Designing a minibinder against MacB

The target is the macrolide export ATP-binding/permease protein MacB, with this sequence: MPLIETRDLWKTYVMGSEEIHALRGVSMEIQRGEYVAIMGPSGSGKSTLMNLIGCLDTPSKGTYLLNNKEVSSMDDDELARIRNEEIGFVFQTFNLLPRASALHNVELPLVYAGVSSHDRAERAKAALIKVELEQRMGHKPNELSGGQRQRVAIARALVNNPSILLADEPTGNLDSKTGVEIMTLFERLHQAGNTIVLVTHEPDVAAHAHRVIHIRDGQVEKDVTRAA

The starting binder has 88 residues: MKKLLKMLKEISDSAGDKKVFKKAKELIEAASASGGSKKYKTKEELEKAKYQLLELLTYLIYKAKAKDKEISKEQIEEMIEEIEEILI

Folding the sequences together gives this model.
Amino acid sequence: MPLIETRDLWKTYVMGSEEIHALRGVSMEIQRGEYVAIMGPSGSGKSTLMNLIGCLDTPSKGTYLLNNKEVSSMDDDELARIRNEEIGFVFQTFNLLPRASALHNVELPLVYAGVSSHDRAERAKAALIKVELEQRMGHKPNELSGGQRQRVAIARALVNNPSILLADEPTGNLDSKTGVEIMTLFERLHQAGNTIVLVTHEPDVAAHAHRVIHIRDGQVEKDVTRAA
Amino acid sequence: MKKLLKMLKEISDSAGDKKVFKKAKELIEAASASGGSKKYKTKEELEKAKYQLLELLTYLIYKAKAKDKEISKEQIEEMIEEIEEILI
């Protein structure tokens, strides 16, 4: 059974008297353990699709199943729980608390989940080990490089053992050398069994994924799996 | 506090999502001494509120982005700093 399944997914925005169809019938399946890039130019609908996959918005019509659960039928409280439990987000802008240590930033999703103080410290340390930043657990974001900040953000995304790691332009604020290091980390995480969905407009970044779904004018233009 | 609410209002208008702004406002006012009695009694409650505010901010940023209304990195960082200061 697929981890992500969409059937005829639409998103329509009403702007004054106009309707803008940001997505116009997107159907796709993503299996557990896949490494997929969603790629498209500005205005293609890729950001809208990312928002729907990430449970940050709901479709106007169509069906979205995540981990065999129909997300489009859930209320706001259920969606918030699904986001906390099932989705690890990695942002281009890192979105770290500047006065909190790396360890404390990684602990935050566990605080929300109600995990005890001792258990969340242990889980956050384990997540930082996965991203090779355990020696910097006590550092604040301003004591970390951009790449190290992104490693903290990735550890935070992993800490609740999500079904999906959803990354939005994760190297966009990094120089090219550091970007390659972060993409190497994503490949390691994929090899460890994580499902990764990467949203990017850059072909060089998308080329790291094992499958590329091209979005254009609110529709899937092509869906290409790379030979292993 | 007032600065954070103003910034959140602007993003909420761009995102077209007044319900989320109302929730964010409630969380901020519950933390504020100027909003009457403090509702957060423990550090854990404050940390949960901080996480919820970050999630709501992310929500608004990405809804605005889907409508081609980009929020700058600098604005995002400023709002996150303001959220963190709620805890003092």

The binder meets MacB mainly through its third and fourth helices. The site combines hydrophobic patches (M50, L56 and F91; L97 and P98; L108, P109, V111 and Y112) with charged residues such as R83, R99, R120 and D168. Every structure and binding change here is a computed prediction, not a measurement. Changed positions always belong to the binder.

1. With Y to M at position 62, in helix 3, the binder is predicted to perform like the starting design. Methionine still lies against MacB's M50, L56 and F91 and keeps the backbone hydrogen bond with N51, but loses tyrosine's packing and hydrogen bond with D168. A flexible, nonpolar side chain seems sufficient here. The starting design remains the current lead.

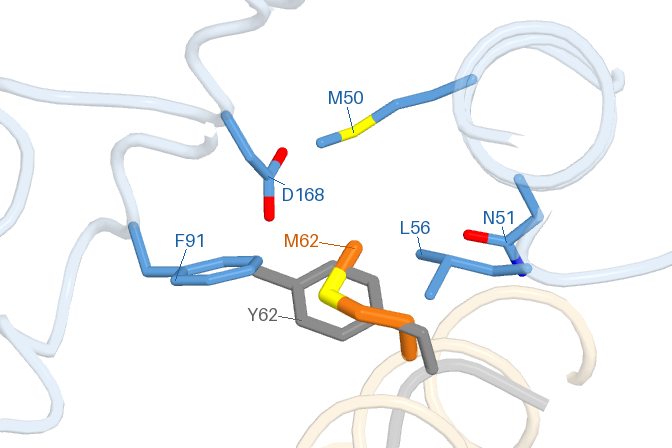
Y to M at position 62 beside MacB's M50, N51, L56, F91 and D168, with the old side chain gray, the new one orange and target residues blue. Here and below, any dashes link polar atoms that lie close in one sampled model; only those that persist from model to model count as bonds in the text.

2. For I to V at position 61, Y to M at 62 and K to R at 67, the prediction is that binding goes up. V61, like the isoleucine, has no stable contact, and R67 touches MacB's Y13 and M15 as lysine did. M62 now reaches target D168, while the binder's T58, K63 and A66 gain contacts with N95, D57 and S47, respectively. Helix 3 may sit better, but methionine alone was neutral and no single change can take the credit. All three carry forward into the current lead.

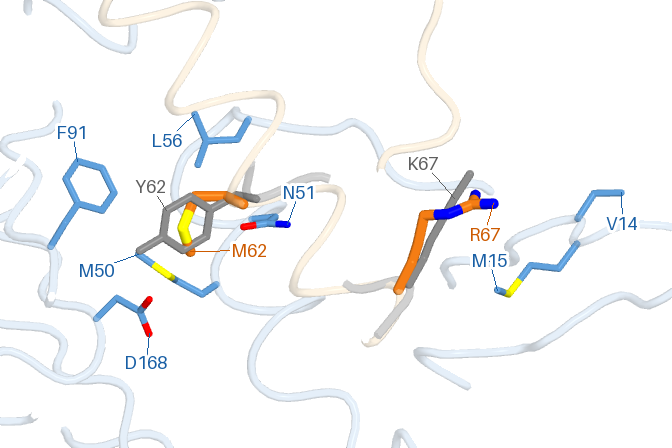
Y to M at position 62 and K to R at 67, with MacB's V14, M15, M50, N51, L56, F91 and D168.

3. With K to R at position 19, Y to I at 51 and R to Y at 67, the model expects a far inferior binder. R19 keeps the salt bridge to MacB's D76, and Y67 still touches Y13 and M15. I51, in helix 3, picks up target V111 but loses P109 and the hydrogen bond to N84, perhaps because it lacks the ring's reach. The binder's K63 also loses its salt bridge to D57, so there is more than one suspect.

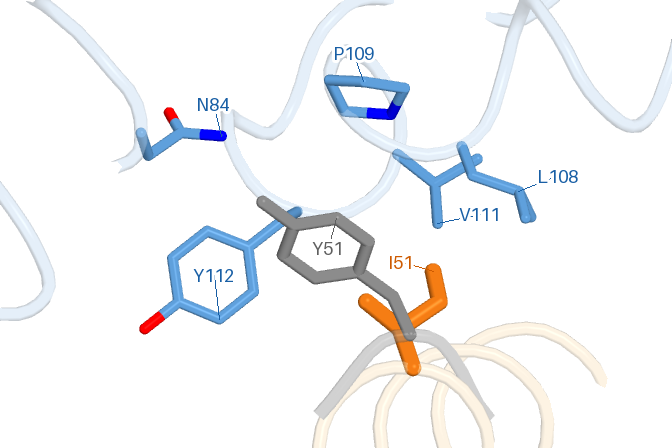
Y to I at position 51, with MacB's N84, L108, P109, V111 and Y112.

4. The variant with Y to I at position 59 is predicted to engage MacB more strongly than the current lead. Tyrosine, in helix 3, touched target L56 and R83 and hydrogen-bonded to the L56 backbone. Isoleucine keeps only the L56 packing. Elsewhere, the binder's K48 gains target Y112 and its L54 loses L97. The contacts don't readily explain the gain, though a smaller side chain may let the helix settle. This becomes the current lead.

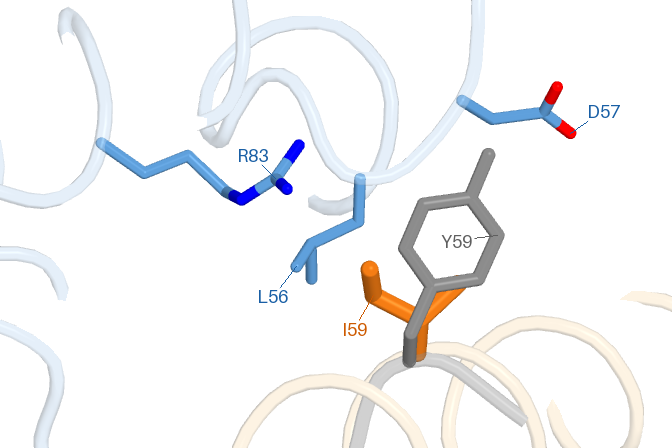
Y to I at position 59, with MacB's L56, D57 and R83.

5. Changing E to M at position 47 and E to W at both 84 and 85 is computed to be binding-neutral. M47 trades MacB's V111 for L108. In helix 4, W84 gives up the backbone hydrogen bonds to target R99 and A100, and W85 gives up the salt bridge to R99. Both rings rest against R99, which may compensate, since aromatics pair well with arginine. The current lead stays.

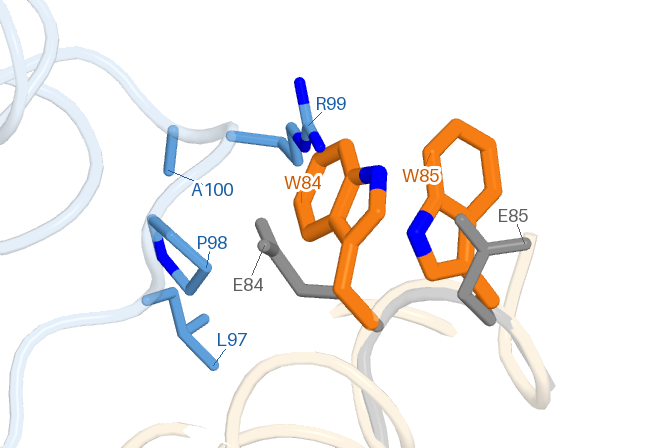
E to W at positions 84 and 85, with MacB's L97, P98, R99 and A100.

6. Given S to T at position 32, E to D at 44 and I to V at 76, the binder is predicted to match the current lead. Position 32 has no lasting contact either way. The shorter D44 still forms the salt bridge to MacB's R120, while V76 only grazes T93 and N95, where isoleucine sat against T93. A little shortening seems tolerated.

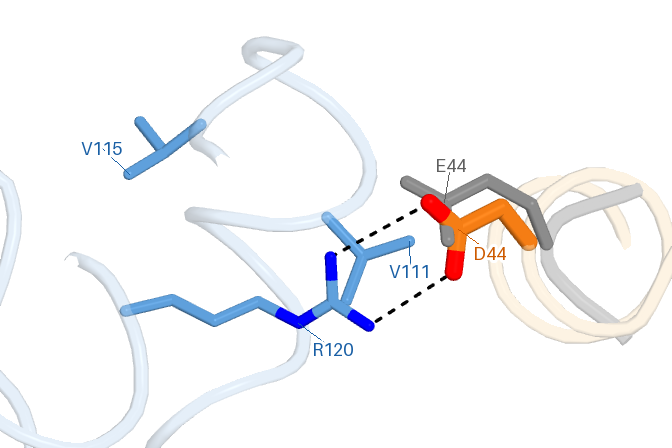
E to D at position 44, with MacB's V111, V115 and R120.

7. For Y to N at position 51, I to V at 59 and E to K at 84, predicted binding is sharply down. N51 retains only MacB's L108, losing N84, P109 and Y112, and V59 just brushes L56 and R83. K84 loses its backbone hydrogen bonds and puts a positive charge beside target R99. Lost packing and repulsion are both plausible causes.

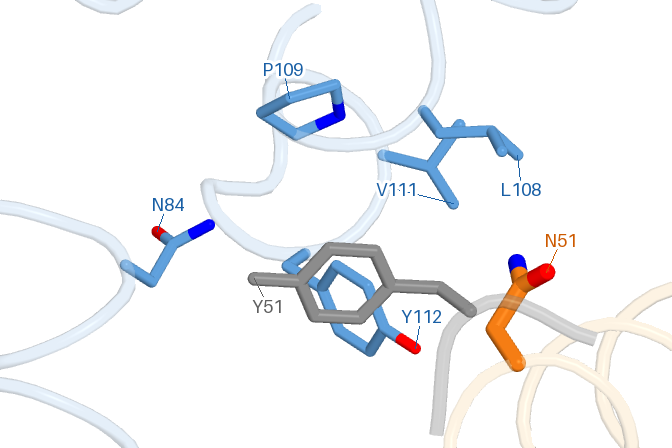
Y to N at position 51, with MacB's N84, L108, P109, V111 and Y112.

8. With Q to N at position 52 and E to D at both 55 and 84, the model expects an equivalent binder. Each side chain is one carbon shorter with the same chemistry. N52 still meets MacB's Y112, and D55 still pairs with R83. D84 keeps its packing and the hydrogen bond to the target's R99 backbone, losing only the one to A100.

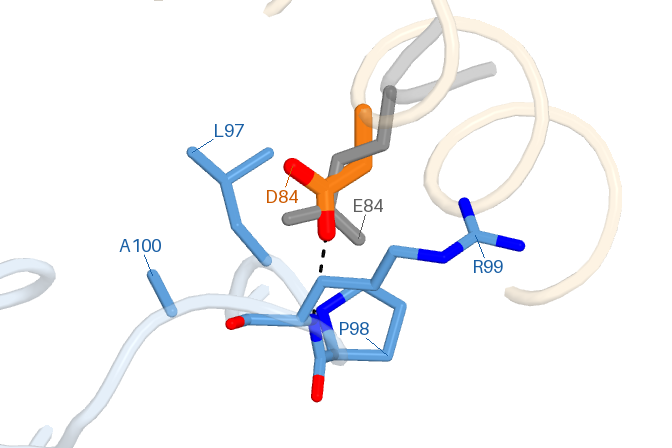
E to D at position 84, with MacB's L97, P98, R99 and A100.

9. The variant with E to D at position 47, E to K at 55 and K to N at 73 is predicted to bind about as strongly as the current lead. D47 swaps MacB's V111 for a hydrogen bond to H104, and N73 swaps T93 for one to N173. K55 loses the R83 salt bridge and lies against Y112. The binder's Y51 also drops its hydrogen bond to N84. Neither lost interaction looks essential, though new contacts may offset them.

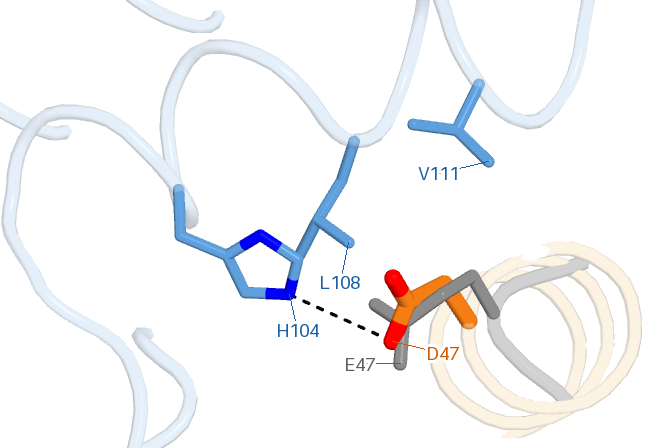
E to D at position 47, with MacB's H104, L108 and V111.

10. Changing K to D at position 65, K to R at 73 and E to R at 84 is computed to hinder binding. D65 cannot keep lysine's salt bridge to MacB's D168, while R73 keeps T93 and adds N173. R84 touches only target R99, without glutamate's hydrogen bonds. Both charge reversals face like charges on MacB, so either could contribute.

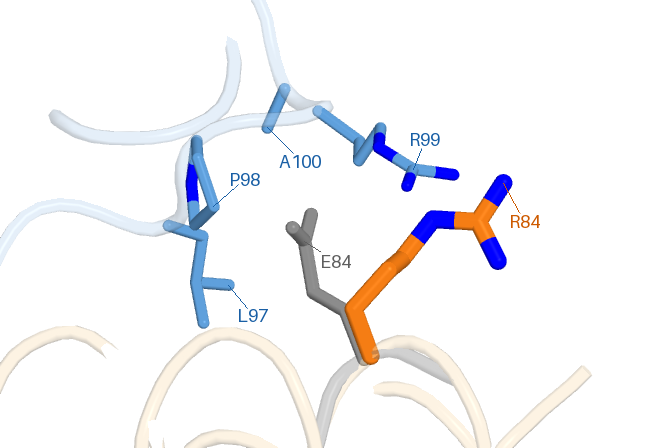
E to R at position 84, with MacB's L97, P98, R99 and A100.

11. With E to D at position 44, Y to W at 51 and K to R at 69, predicted performance is level with the current lead. D44 keeps MacB's R120 and adds V111, and R69, in a loop, loses a faint contact with M15. W51 lacks the N84 hydrogen bond but covers target L108, P109 and Y112 and reaches R156. Set against isoleucine and asparagine, this suggests that a large ring matters more than the hydroxyl.

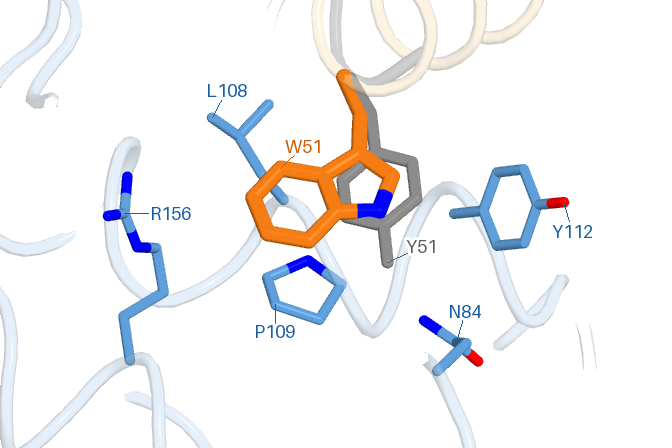
Y to W at position 51, with MacB's N84, L108, P109, Y112 and R156.

12. For K to E at position 63, A to H at 66 and E to P at 84, the model calls binding far weaker. E63 turns a salt bridge with MacB's D57 into a meeting of like charges. The bulkier H66 leaves target S47 and T48 for Y13, and the binder's M62 loses L56. P84 makes no stable contact and may distort helix 4. Any of the three could be responsible.

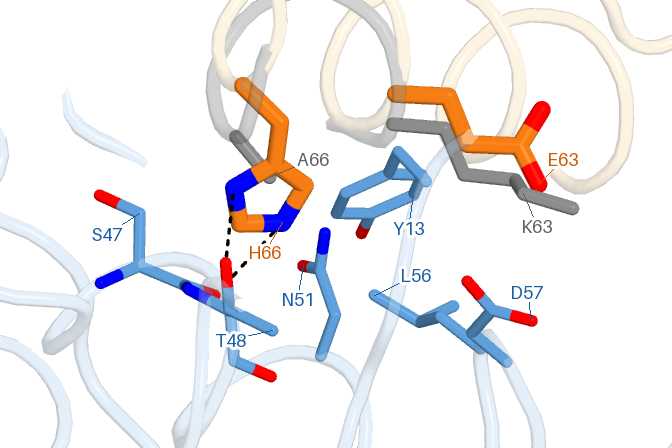
A to H at position 66 and K to E at 63, with MacB's Y13, S47, T48, N51, L56 and D57.

13. With K to V at position 69, the binder is expected to be equivalent to the current lead. The loop lysine only skimmed MacB's M15, and valine makes no persistent contact, so there seems little to lose.

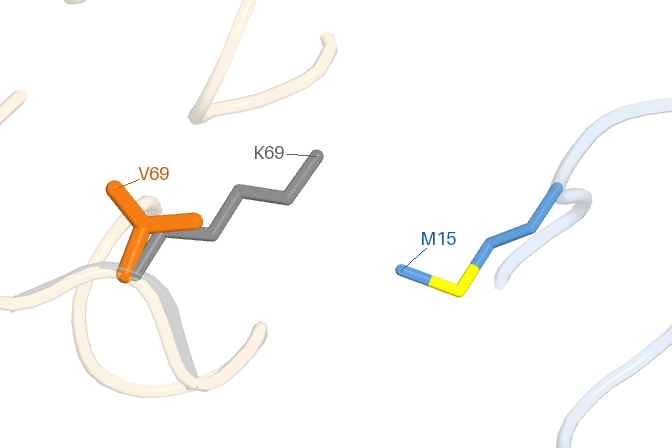
K to V at position 69, with MacB's M15.

14. The variant with K to S at position 48 is predicted to engage MacB as well as the current lead does. Lysine lay against target V111 and Y112, which serine hardly reaches. That packing apparently contributes little.

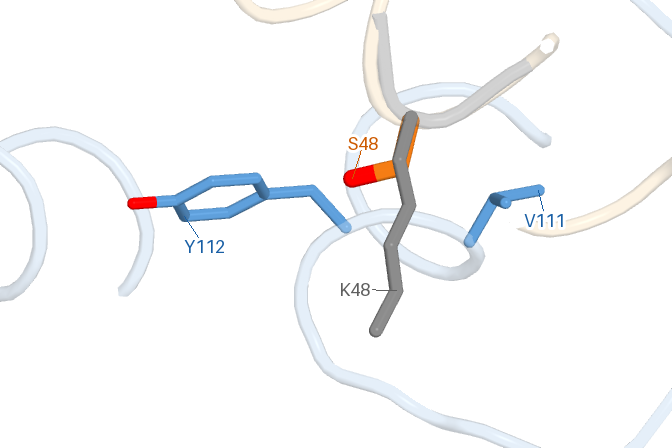
K to S at position 48, with MacB's V111 and Y112.

15. Changing I to S at position 59, K to R at 65 and I to N at 88 is computed to leave binding about the same. S59 scarcely meets MacB's L56, R65 loses the salt bridge to D168, and N88 drops a faint contact with R99. This hints that shedding tyrosine's bulk at 59 matters more than isoleucine's packing, and that the bridge from 65 is dispensable.

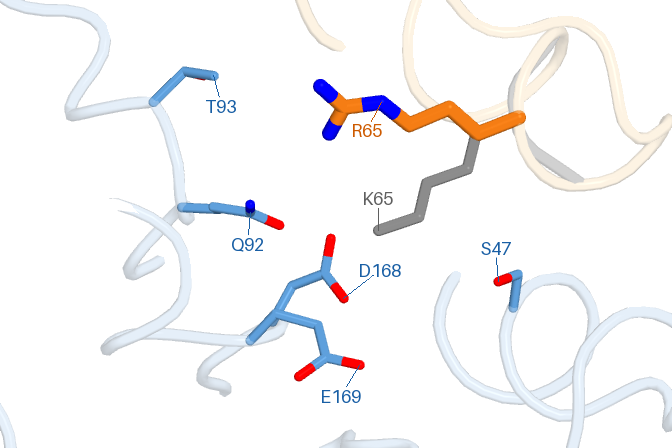
K to R at position 65, with MacB's S47, Q92, T93, D168 and E169.

The best design overall is variant 4, predicted to bind better than the start, with a confidently modelled interface. It carries Y to I at position 59, I to V at 61, Y to M at 62 and K to R at 67.

Its sequence is: MKKLLKMLKEISDSAGDKKVFKKAKELIEAASASGGSKKYKTKEELEKAKYQLLELLTILVMKAKARDKEISKEQIEEMIEEIEEILI

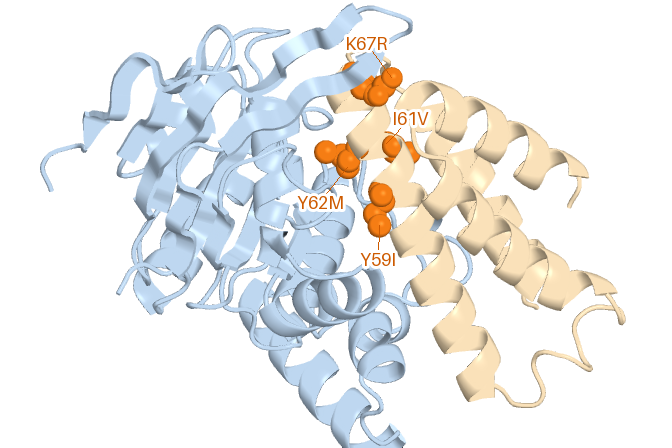
The final complex, with MacB pale blue, the binder pale orange and side chains that differ from the start as orange spheres.

So what does MacB want? Along binder helix 3, the predictions favor a large aromatic at 51 against target L108, P109 and Y112, isoleucine over tyrosine at 59 beside L56, and methionine or tyrosine at 62 against M50, L56 and F91. The best design also keeps lysine at 63 opposite MacB's D57, alanine at 66 near S47 and T48, and an acid at 44 facing R120. In helix 4, position 84 accepts an acid or tryptophan beside target R99. Binder positions 47, 48, 55 and 69 look forgiving.

The predictions argue against smaller, nonaromatic residues at 51, basic residues or proline at 84, acids at 63 or 65, and bulk at 66. Each of those came with other changes, so treat them as warnings rather than isolated effects.